# Editing a minibinder against acyl carrier protein

The target is a bacterial acyl carrier protein, a small protein that carries growing acyl chains between enzymes.

Target sequence: MDRNEIFEKVKKVFVEEFELDGNQIKKESHIFEELGLDSLDSVDLIVALEKEFNFKIDRAKDGPVITQIRTIEDILNYIESKKQSL

The site is mostly helical. The target's Leu40, Val43, Ile46, Val47 and Ile66 form a hydrophobic surface, accompanied by the acidic Asp38, Asp41, Asp44 and Glu50 and the basic Lys56, Arg59 and Arg70. The binder, a 73-residue minibinder, meets this site with two helices.

Starting binder sequence: SPPPTKAEVIEAIGIAFFYILHYIKDVLREEYAAAGLSEEASLAALQEAKEVLRGIRRREEQEVIEAYGEEEQ

Structure prediction before any mutation:
Amino acid sequence: MDRNEIFEKVKKVFVEEFELDGNQIKKESHIFEELGLDSLDSVDLIVALEKEFNFKIDRAKDGPVITQIRTIEDILNYIESKKQSL
Amino acid sequence: SPPPTKAEVIEAIGIAFFYILHYIKDVLREEYAAAGLSEEASLAALQEAKEVLRGIRRREEQEVIEAYGEEEQ
Repeated sequence: MDRNEIFEKVKKVFVEEFELDGNQIKKESHIFEELGLDSLDSVDLIVALEKEFNFKIDRAKDGPVITQIRTIEDILNYIESKKQSL
Repeated sequence: SPPPTKAEVIEAIGIAFFYILHYIKDVLREEYAAAGLSEEASLAALQEAKEVLRGIRRREEQEVIEAYGEEEQ
């Protein structure tokens, strides 16, 4: 699955889960400051991403990386890393 | 070392609540599965926990805002 396919699926998650306008979502978009999510919405996002990409996030292992995610591009990088470790 | 800014403290609060809620999600999933209850039930319980935590976080953030006042940029 290439990066553009990952991006379109991530955009779908944001549109459907948080009722955002797909036009607002760019790779450089800041999730909290620009897209309006808060720290507790990030758990809902994680649940939706687990379903979309069919993987499970390991809080103990992945928690530090996840707390440093700030942009859509950071999400893409994270998903690529999870797909490769399969 | 210099004290943290208002923005840094609010960010740290957000990170703490992220870890707390994520931990609760894992516990609920495990406990509900062990009890033979559905994943959907565990997620519903998680939404209840999320709302409680949202209120607490807002109170903590408000206390930070008041402590720093209007002097932050």

All structures and outcomes here are computed predictions, plausible but not checked by experiment. Each round edits the best design so far, called the incumbent.

## Round 1: Leu53His

Problem: What does Leu53His do in the binder's second helix?

Solution: The variant underperforms in silico and is dropped. Leu53 only grazes the target's Leu40, yet with histidine the binder cannot be placed reliably. A polar ring may suit this hydrophobic neighborhood poorly, though so light a contact explains little.

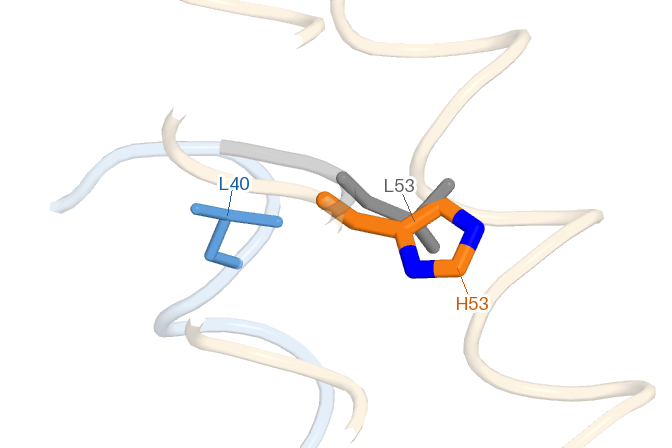
Leu53His beside the target's Leu40, with the old side chain in gray, the new one in orange and the target in blue. Each close-up shows one of several predicted models, with close polar atoms joined by dashes; only those that persist from model to model count as bonds in the text.

## Round 2: Arg29Tyr

Problem: How does the binder respond to Arg29Tyr in its first helix?

Solution: Predicted binding is weaker, so arginine stays. Arg29 forms a salt bridge with the target's Glu50 while lying near the like-charged Lys56. Tyrosine removes both the attraction and the repulsion, and no dependable binding arrangement emerges. The bridge may be worth more than the repulsion costs.

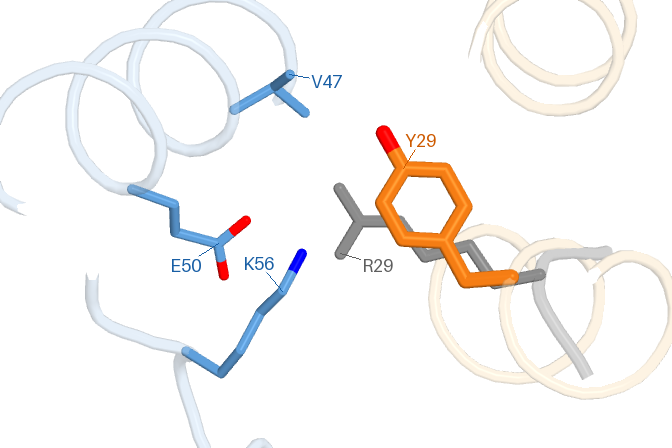
Arg29Tyr with the target's Val47, Glu50 and Lys56.

## Round 3: Asp26Trp

Problem: What follows when Asp26Trp replaces a small acid in the first helix with a large aromatic?

Solution: The result is a predicted loss, and the incumbent stands. Asp26 pairs with the target's Arg59, whereas the tryptophan variant has no well-defined position on the target. Lost charge, added bulk or both could be responsible.

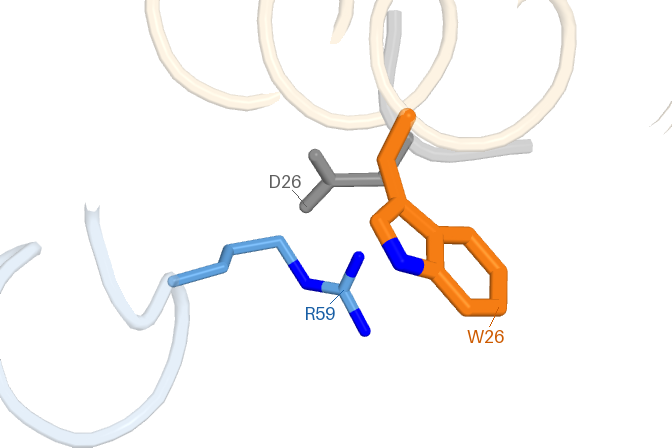
Asp26Trp next to the target's Arg59.

## Round 4: His22Gln + Arg54Tyr + Arg57Tyr

Problem: How does His22Gln + Arg54Tyr + Arg57Tyr, spanning both helices, fare?

Solution: This combination is predicted to bind more weakly and is set aside. In the incumbent, His22 rests against the target's Ile46 and Arg59. Both binder arginines touch the target's Leu40 and pair with its Asp38; Arg54 also bridges to its Asp41, and Arg57 hydrogen-bonds to its Ser39. The variant's placement is uncertain. Removing two positive charges beside an acidic patch is a plausible cause, but no single edit can be blamed.

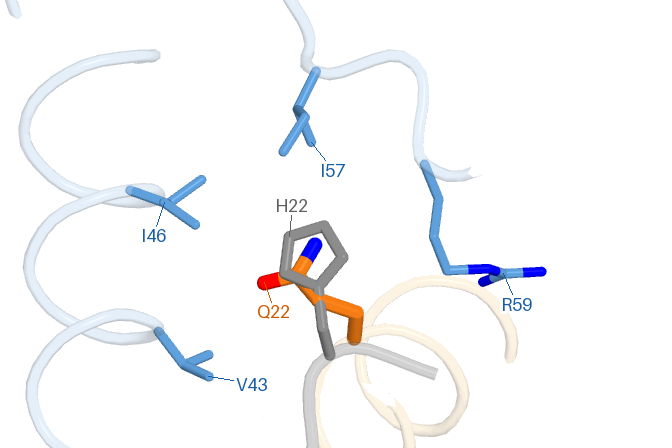
His22Gln among the target's Val43, Ile46, Ile57 and Arg59.

## Round 5: His22Trp + Asp26Asn

Problem: What comes of His22Trp + Asp26Asn, a turn apart on the first helix?

Solution: The pair outperforms the incumbent in silico, and both edits are carried forward. Trp22 keeps histidine's contacts with the target's Ile46 and Arg59 and also reaches its Val43 and Ile57. Asn26 gives up the salt bridge to Arg59 and finds no steady partner.

Elsewhere, the binder's Lys25 gains a bridge to the target's Asp44, and Lys50 settles against the target's Asp41. The binder's Arg29, Gln47 and Arg57 lose their links to the target's Glu50, Asp44 and Leu40, respectively. The larger ring may help by covering more hydrophobic surface, although this round alone cannot separate the edits.

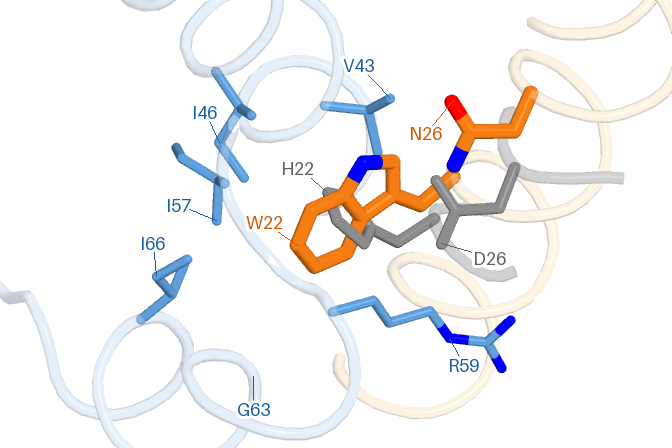
His22Trp + Asp26Asn with the target's Val43, Ile46, Ile57, Arg59, Gly63 and Ile66.

## Round 6: Phe18Asp + Arg54Tyr

Problem: What is the effect of Phe18Asp + Arg54Tyr, one edit in each helix?

Solution: Predicted binding is far weaker, and neither edit is kept. Phe18 lies at the heart of the site, against target residues that include Ser42, Val43, Ile46, Ile66 and Thr67. Arg54 bridges to the target's Asp38 and Asp41 and touches its Leu40. The variant cannot be positioned with confidence. Burying an acid among hydrophobic groups is usually costly, and tyrosine cannot form salt bridges, so either edit or both may contribute.

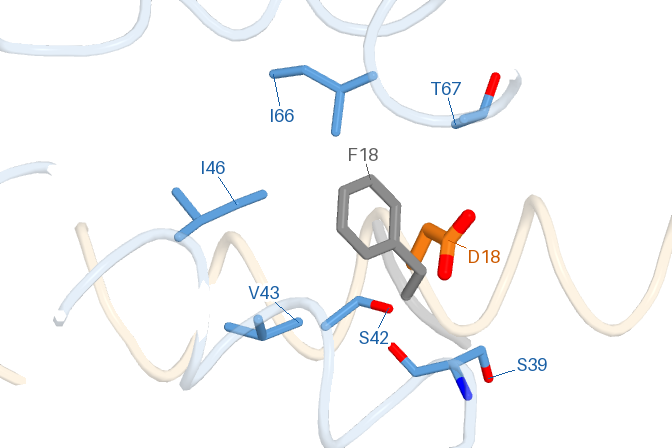
Phe18Asp, with the variant overlaid on the earlier design's pose, among the target's Ser39, Ser42, Val43, Ile46, Ile66 and Thr67.

## Round 7: Arg57Lys

Problem: What happens when Arg57Lys exchanges one basic residue for another in the second helix?

Solution: The variant is predicted to bind more tightly and becomes the incumbent. Arg57 lies against the target's Asp38 in a salt bridge, while Lys57 leans on the target's Leu40 instead. The binder's Trp22 also loses touch with the target's Val43. Lysine's flexible hydrocarbon stem may fit well beside leucine, but the contacts do not fully explain the gain.

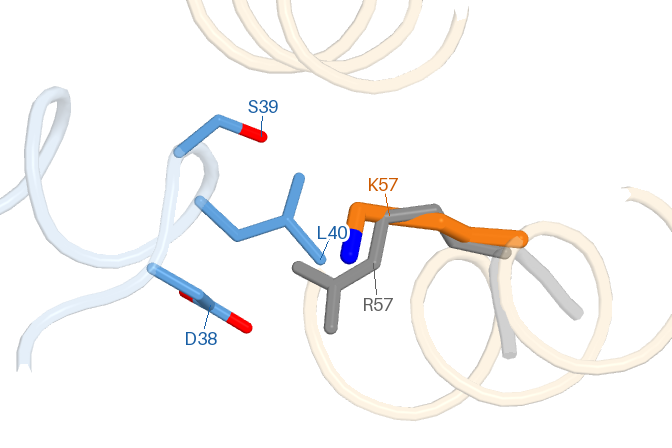
Arg57Lys near the target's Asp38, Ser39 and Leu40.

## Round 8: Tyr19Phe

Problem: How does Tyr19Phe, which removes a hydroxyl from the first helix, affect the design?

Solution: It underperforms in silico, leaving the incumbent in place. Both rings contact the target's Arg59, Gly63 and Thr67, but only tyrosine hydrogen-bonds to the Gly63 backbone. The binder's Phe18 also slips away from the target's Thr67, and Trp22 from the target's Ile46. In this design, the cost may come from the missing bond or from the looser packing nearby.

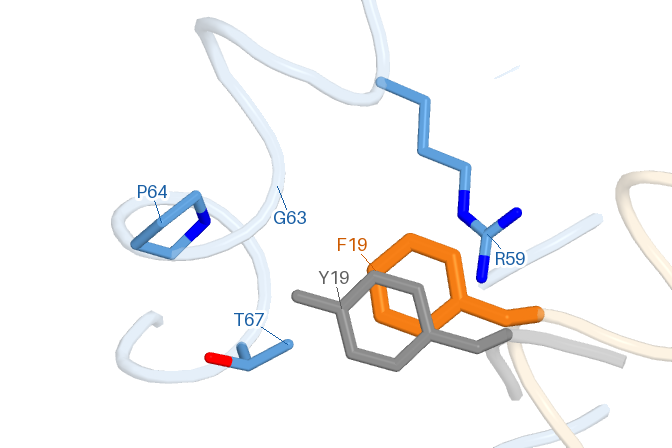
Tyr19Phe with the target's Arg59, Gly63, Pro64 and Thr67.

## Round 9: Lys50Glu

Problem: What does the charge reversal Lys50Glu do in the second helix?

Solution: It brings a large predicted loss and is discarded. Lys50 touches the target's Leu40 and forms salt bridges with its Asp41 and Asp44. With glutamate, the model finds no trustworthy complex, probably because an acid facing these aspartates turns attraction into repulsion.

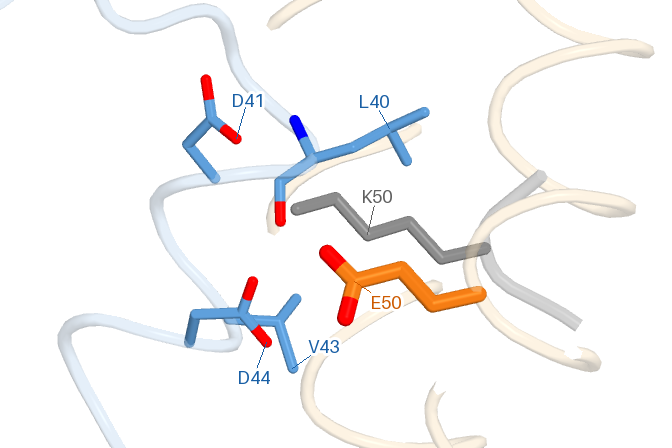
Lys50Glu, with the variant superimposed on the earlier design's pose, beside the target's Leu40, Asp41, Val43 and Asp44.

## Round 10: Gly14His

Problem: What results from adding a side chain to the first helix with Gly14His?

Solution: The design is predicted to bind more weakly, so glycine remains. The backbone hydrogen bond from position 14 to the target's Ser39 survives, and histidine adds packing against the target's Phe32 and Ser39. These contacts do not account for the loss, though crowding or partial burial of a polar ring could.

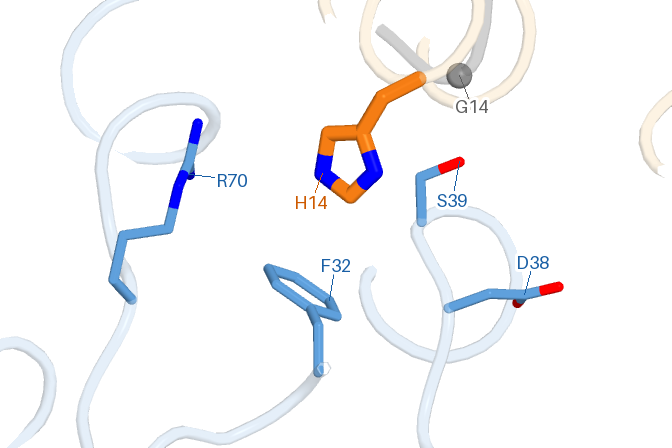
Gly14His among the target's Phe32, Asp38, Ser39 and Arg70.

## Round 11: Lys25Leu

Problem: How does Lys25Leu in the first helix compare with the incumbent?

Solution: Predicted binding is stronger, and the edit is adopted. By this stage, Lys25 simply lies across the target's Val43 and Val47. Leucine keeps both contacts without bringing a charge, which probably suits the valines better. The binder's Arg29 also regains its bridge to the target's Glu50, while the binder's Leu43 and Leu53 close onto the target's Val47 and Leu40, respectively.

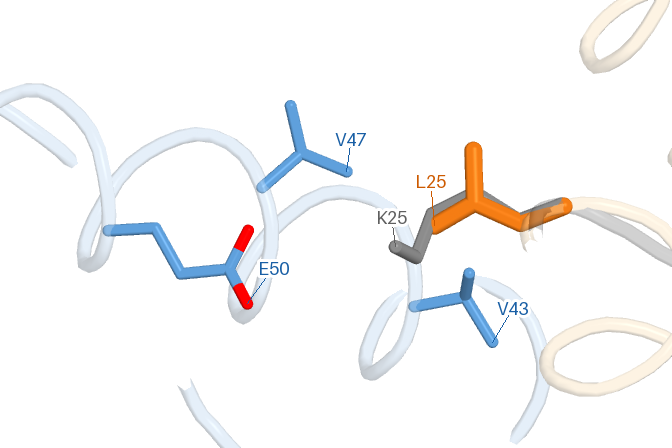
Lys25Leu with the target's Val43, Val47 and Glu50.

## Round 12: Leu53Arg

Problem: What is the outcome of Leu53Arg in the second helix?

Solution: The variant underperforms by a wide margin in silico and is dropped. Leu53 now rests on the target's Leu40, and arginine leaves the binding geometry unresolved. Together with the histidine result, this suggests that the position prefers a nonpolar side chain, whether for the interface or for the binder's own fold.

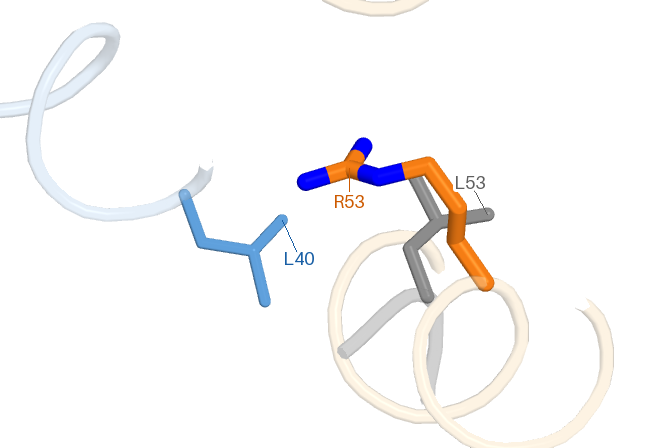
Leu53Arg beside the target's Leu40.

## Round 13: Leu21Arg

Problem: How does Leu21Arg in the first helix turn out?

Solution: Predicted binding is much weaker, so leucine is retained. Both side chains contact the target's Leu40 and Val43, and arginine even adds a hydrogen bond to the Leu40 backbone and a salt bridge to the target's Asp44. However, the binder's Phe18 loses the target's Ser39, and Trp22 loses the target's Asp58 and Gly63. The new polar bonds apparently fail to repay a charge on hydrophobic surface and the disturbed aromatic packing.

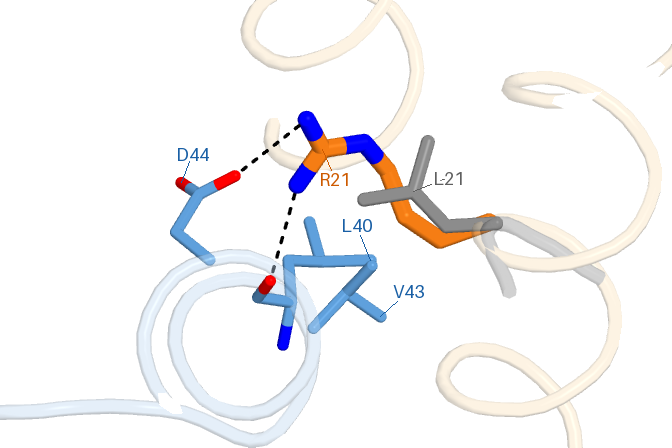
Leu21Arg with the target's Leu40, Val43 and Asp44.

## Round 14: Ala33Pro + Lys57Met

Problem: What happens with Ala33Pro + Lys57Met, in the first and second helices respectively?

Solution: Predicted binding is about the same, and the incumbent stays. Neither alanine nor proline at position 33 has a steady target contact. Met57 touches the target's Leu40, as lysine does, and also its Asp38. This hints that position 57 can do without a positive charge, although the two edits could offset each other.

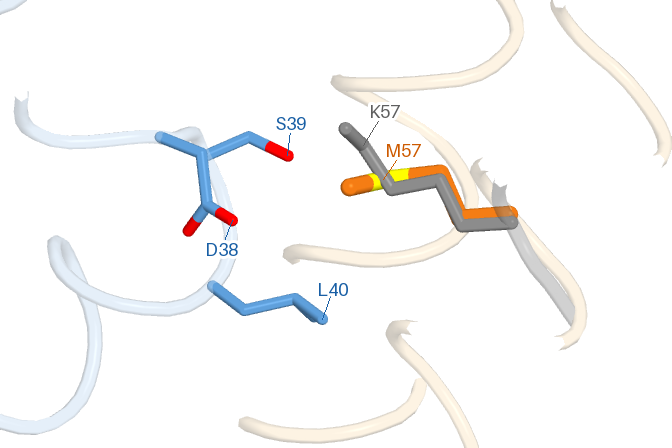
Lys57Met near the target's Asp38, Ser39 and Leu40.

## Round 15: Asn26Asp

Problem: What does Asn26Asp, a return to the starting residue in the first helix, do?

Solution: It yields a predicted gain and is carried forward. Asn26 only brushes the target's Arg59, whereas aspartate restores the salt bridge, though the binder's Arg54 loses its bridge to the target's Asp41. Asparagine and aspartate are similar in size, so charge is the likely reason. This also suggests that Trp22 drives the gain in round 5.

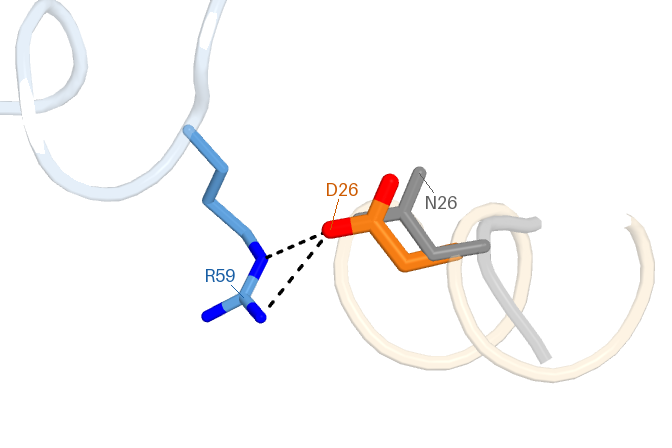
Asn26Asp next to the target's Arg59.

## Round 16: Tyr19Phe + Glu48Arg + Glu51Gly

Problem: How does Tyr19Phe + Glu48Arg + Glu51Gly, with one edit in the first helix and two in the second, fare?

Solution: The combination outperforms the incumbent in silico, and all three edits are kept. Phe19 again holds the contacts with the target's Arg59, Gly63 and Thr67 while losing the hydrogen bond. Positions 48 and 51 have no steady target contact before or after. The binder's Arg54 recovers its bridge to the target's Asp41, and Leu53 parts from the target's Leu40.

Since Tyr19Phe alone is a predicted loss in round 8, the accompanying edits or the changed incumbent probably matter. Removing two acids and adding a base may favor approach to an acidic target, but the contacts do not settle the cause.

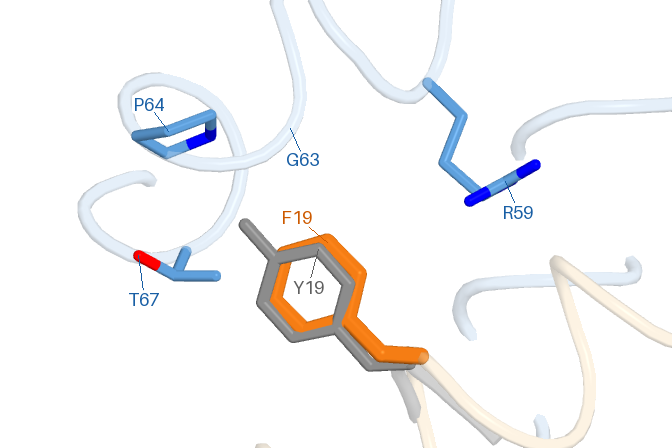
Tyr19Phe beside the target's Arg59, Gly63, Pro64 and Thr67.

## The resulting design

The best design overall comes from round 16 and differs from the start by Tyr19Phe + His22Trp + Lys25Leu + Glu48Arg + Glu51Gly + Arg57Lys. It far outperforms the starting binder in silico, and its interface is modelled with confidence.

Final binder sequence: SPPPTKAEVIEAIGIAFFFILWYILDVLREEYAAAGLSEEASLAALQRAKGVLRGIKRREEQEVIEAYGEEEQ

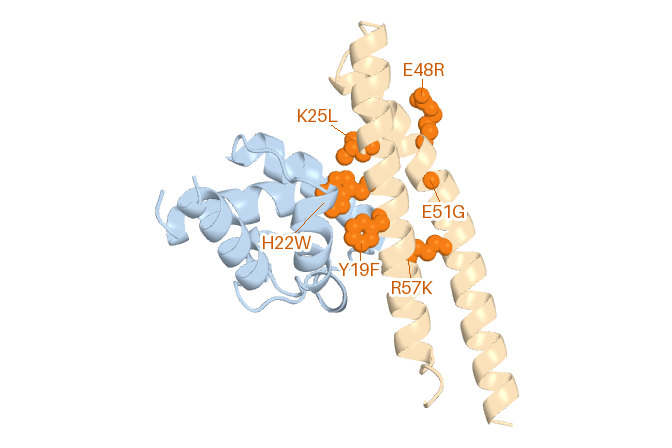
The whole final complex, with the target in pale blue, the binder in pale orange and the side chains that differ from the start as orange spheres.

## What this target wants from a binder

The predictions favor a hydrophobic face on the binder's first helix. The aromatic Phe18 and Trp22 cover the region around the target's Ile46 and Ile66, while the aliphatic Leu21 and Leu25 cover its Leu40, Val43 and Val47. A ring at binder position 19 lies over the target's Gly63 and Thr67, with the value of its hydroxyl unresolved. On the second helix, leucine is preferred at 53, and lysine over arginine at 57.

Around this core, the predictions favor complementary charges. The binder's Asp26 pairs with the target's Arg59, and Arg29 with the target's Glu50, while Lys50 and Arg54 face the target's Asp38, Asp41 and Asp44. The binder's Glu11 also pairs with the target's Arg70, though no round tests it.

The predictions argue against charges at binder positions 21 and 53 and probably 18, an acid at 50, aromatics at 26 or 29, and histidine in place of Gly14. Extra contacts alone do not ensure stronger predicted binding: each side chain needs to match the surface it faces and leave its neighbors well packed.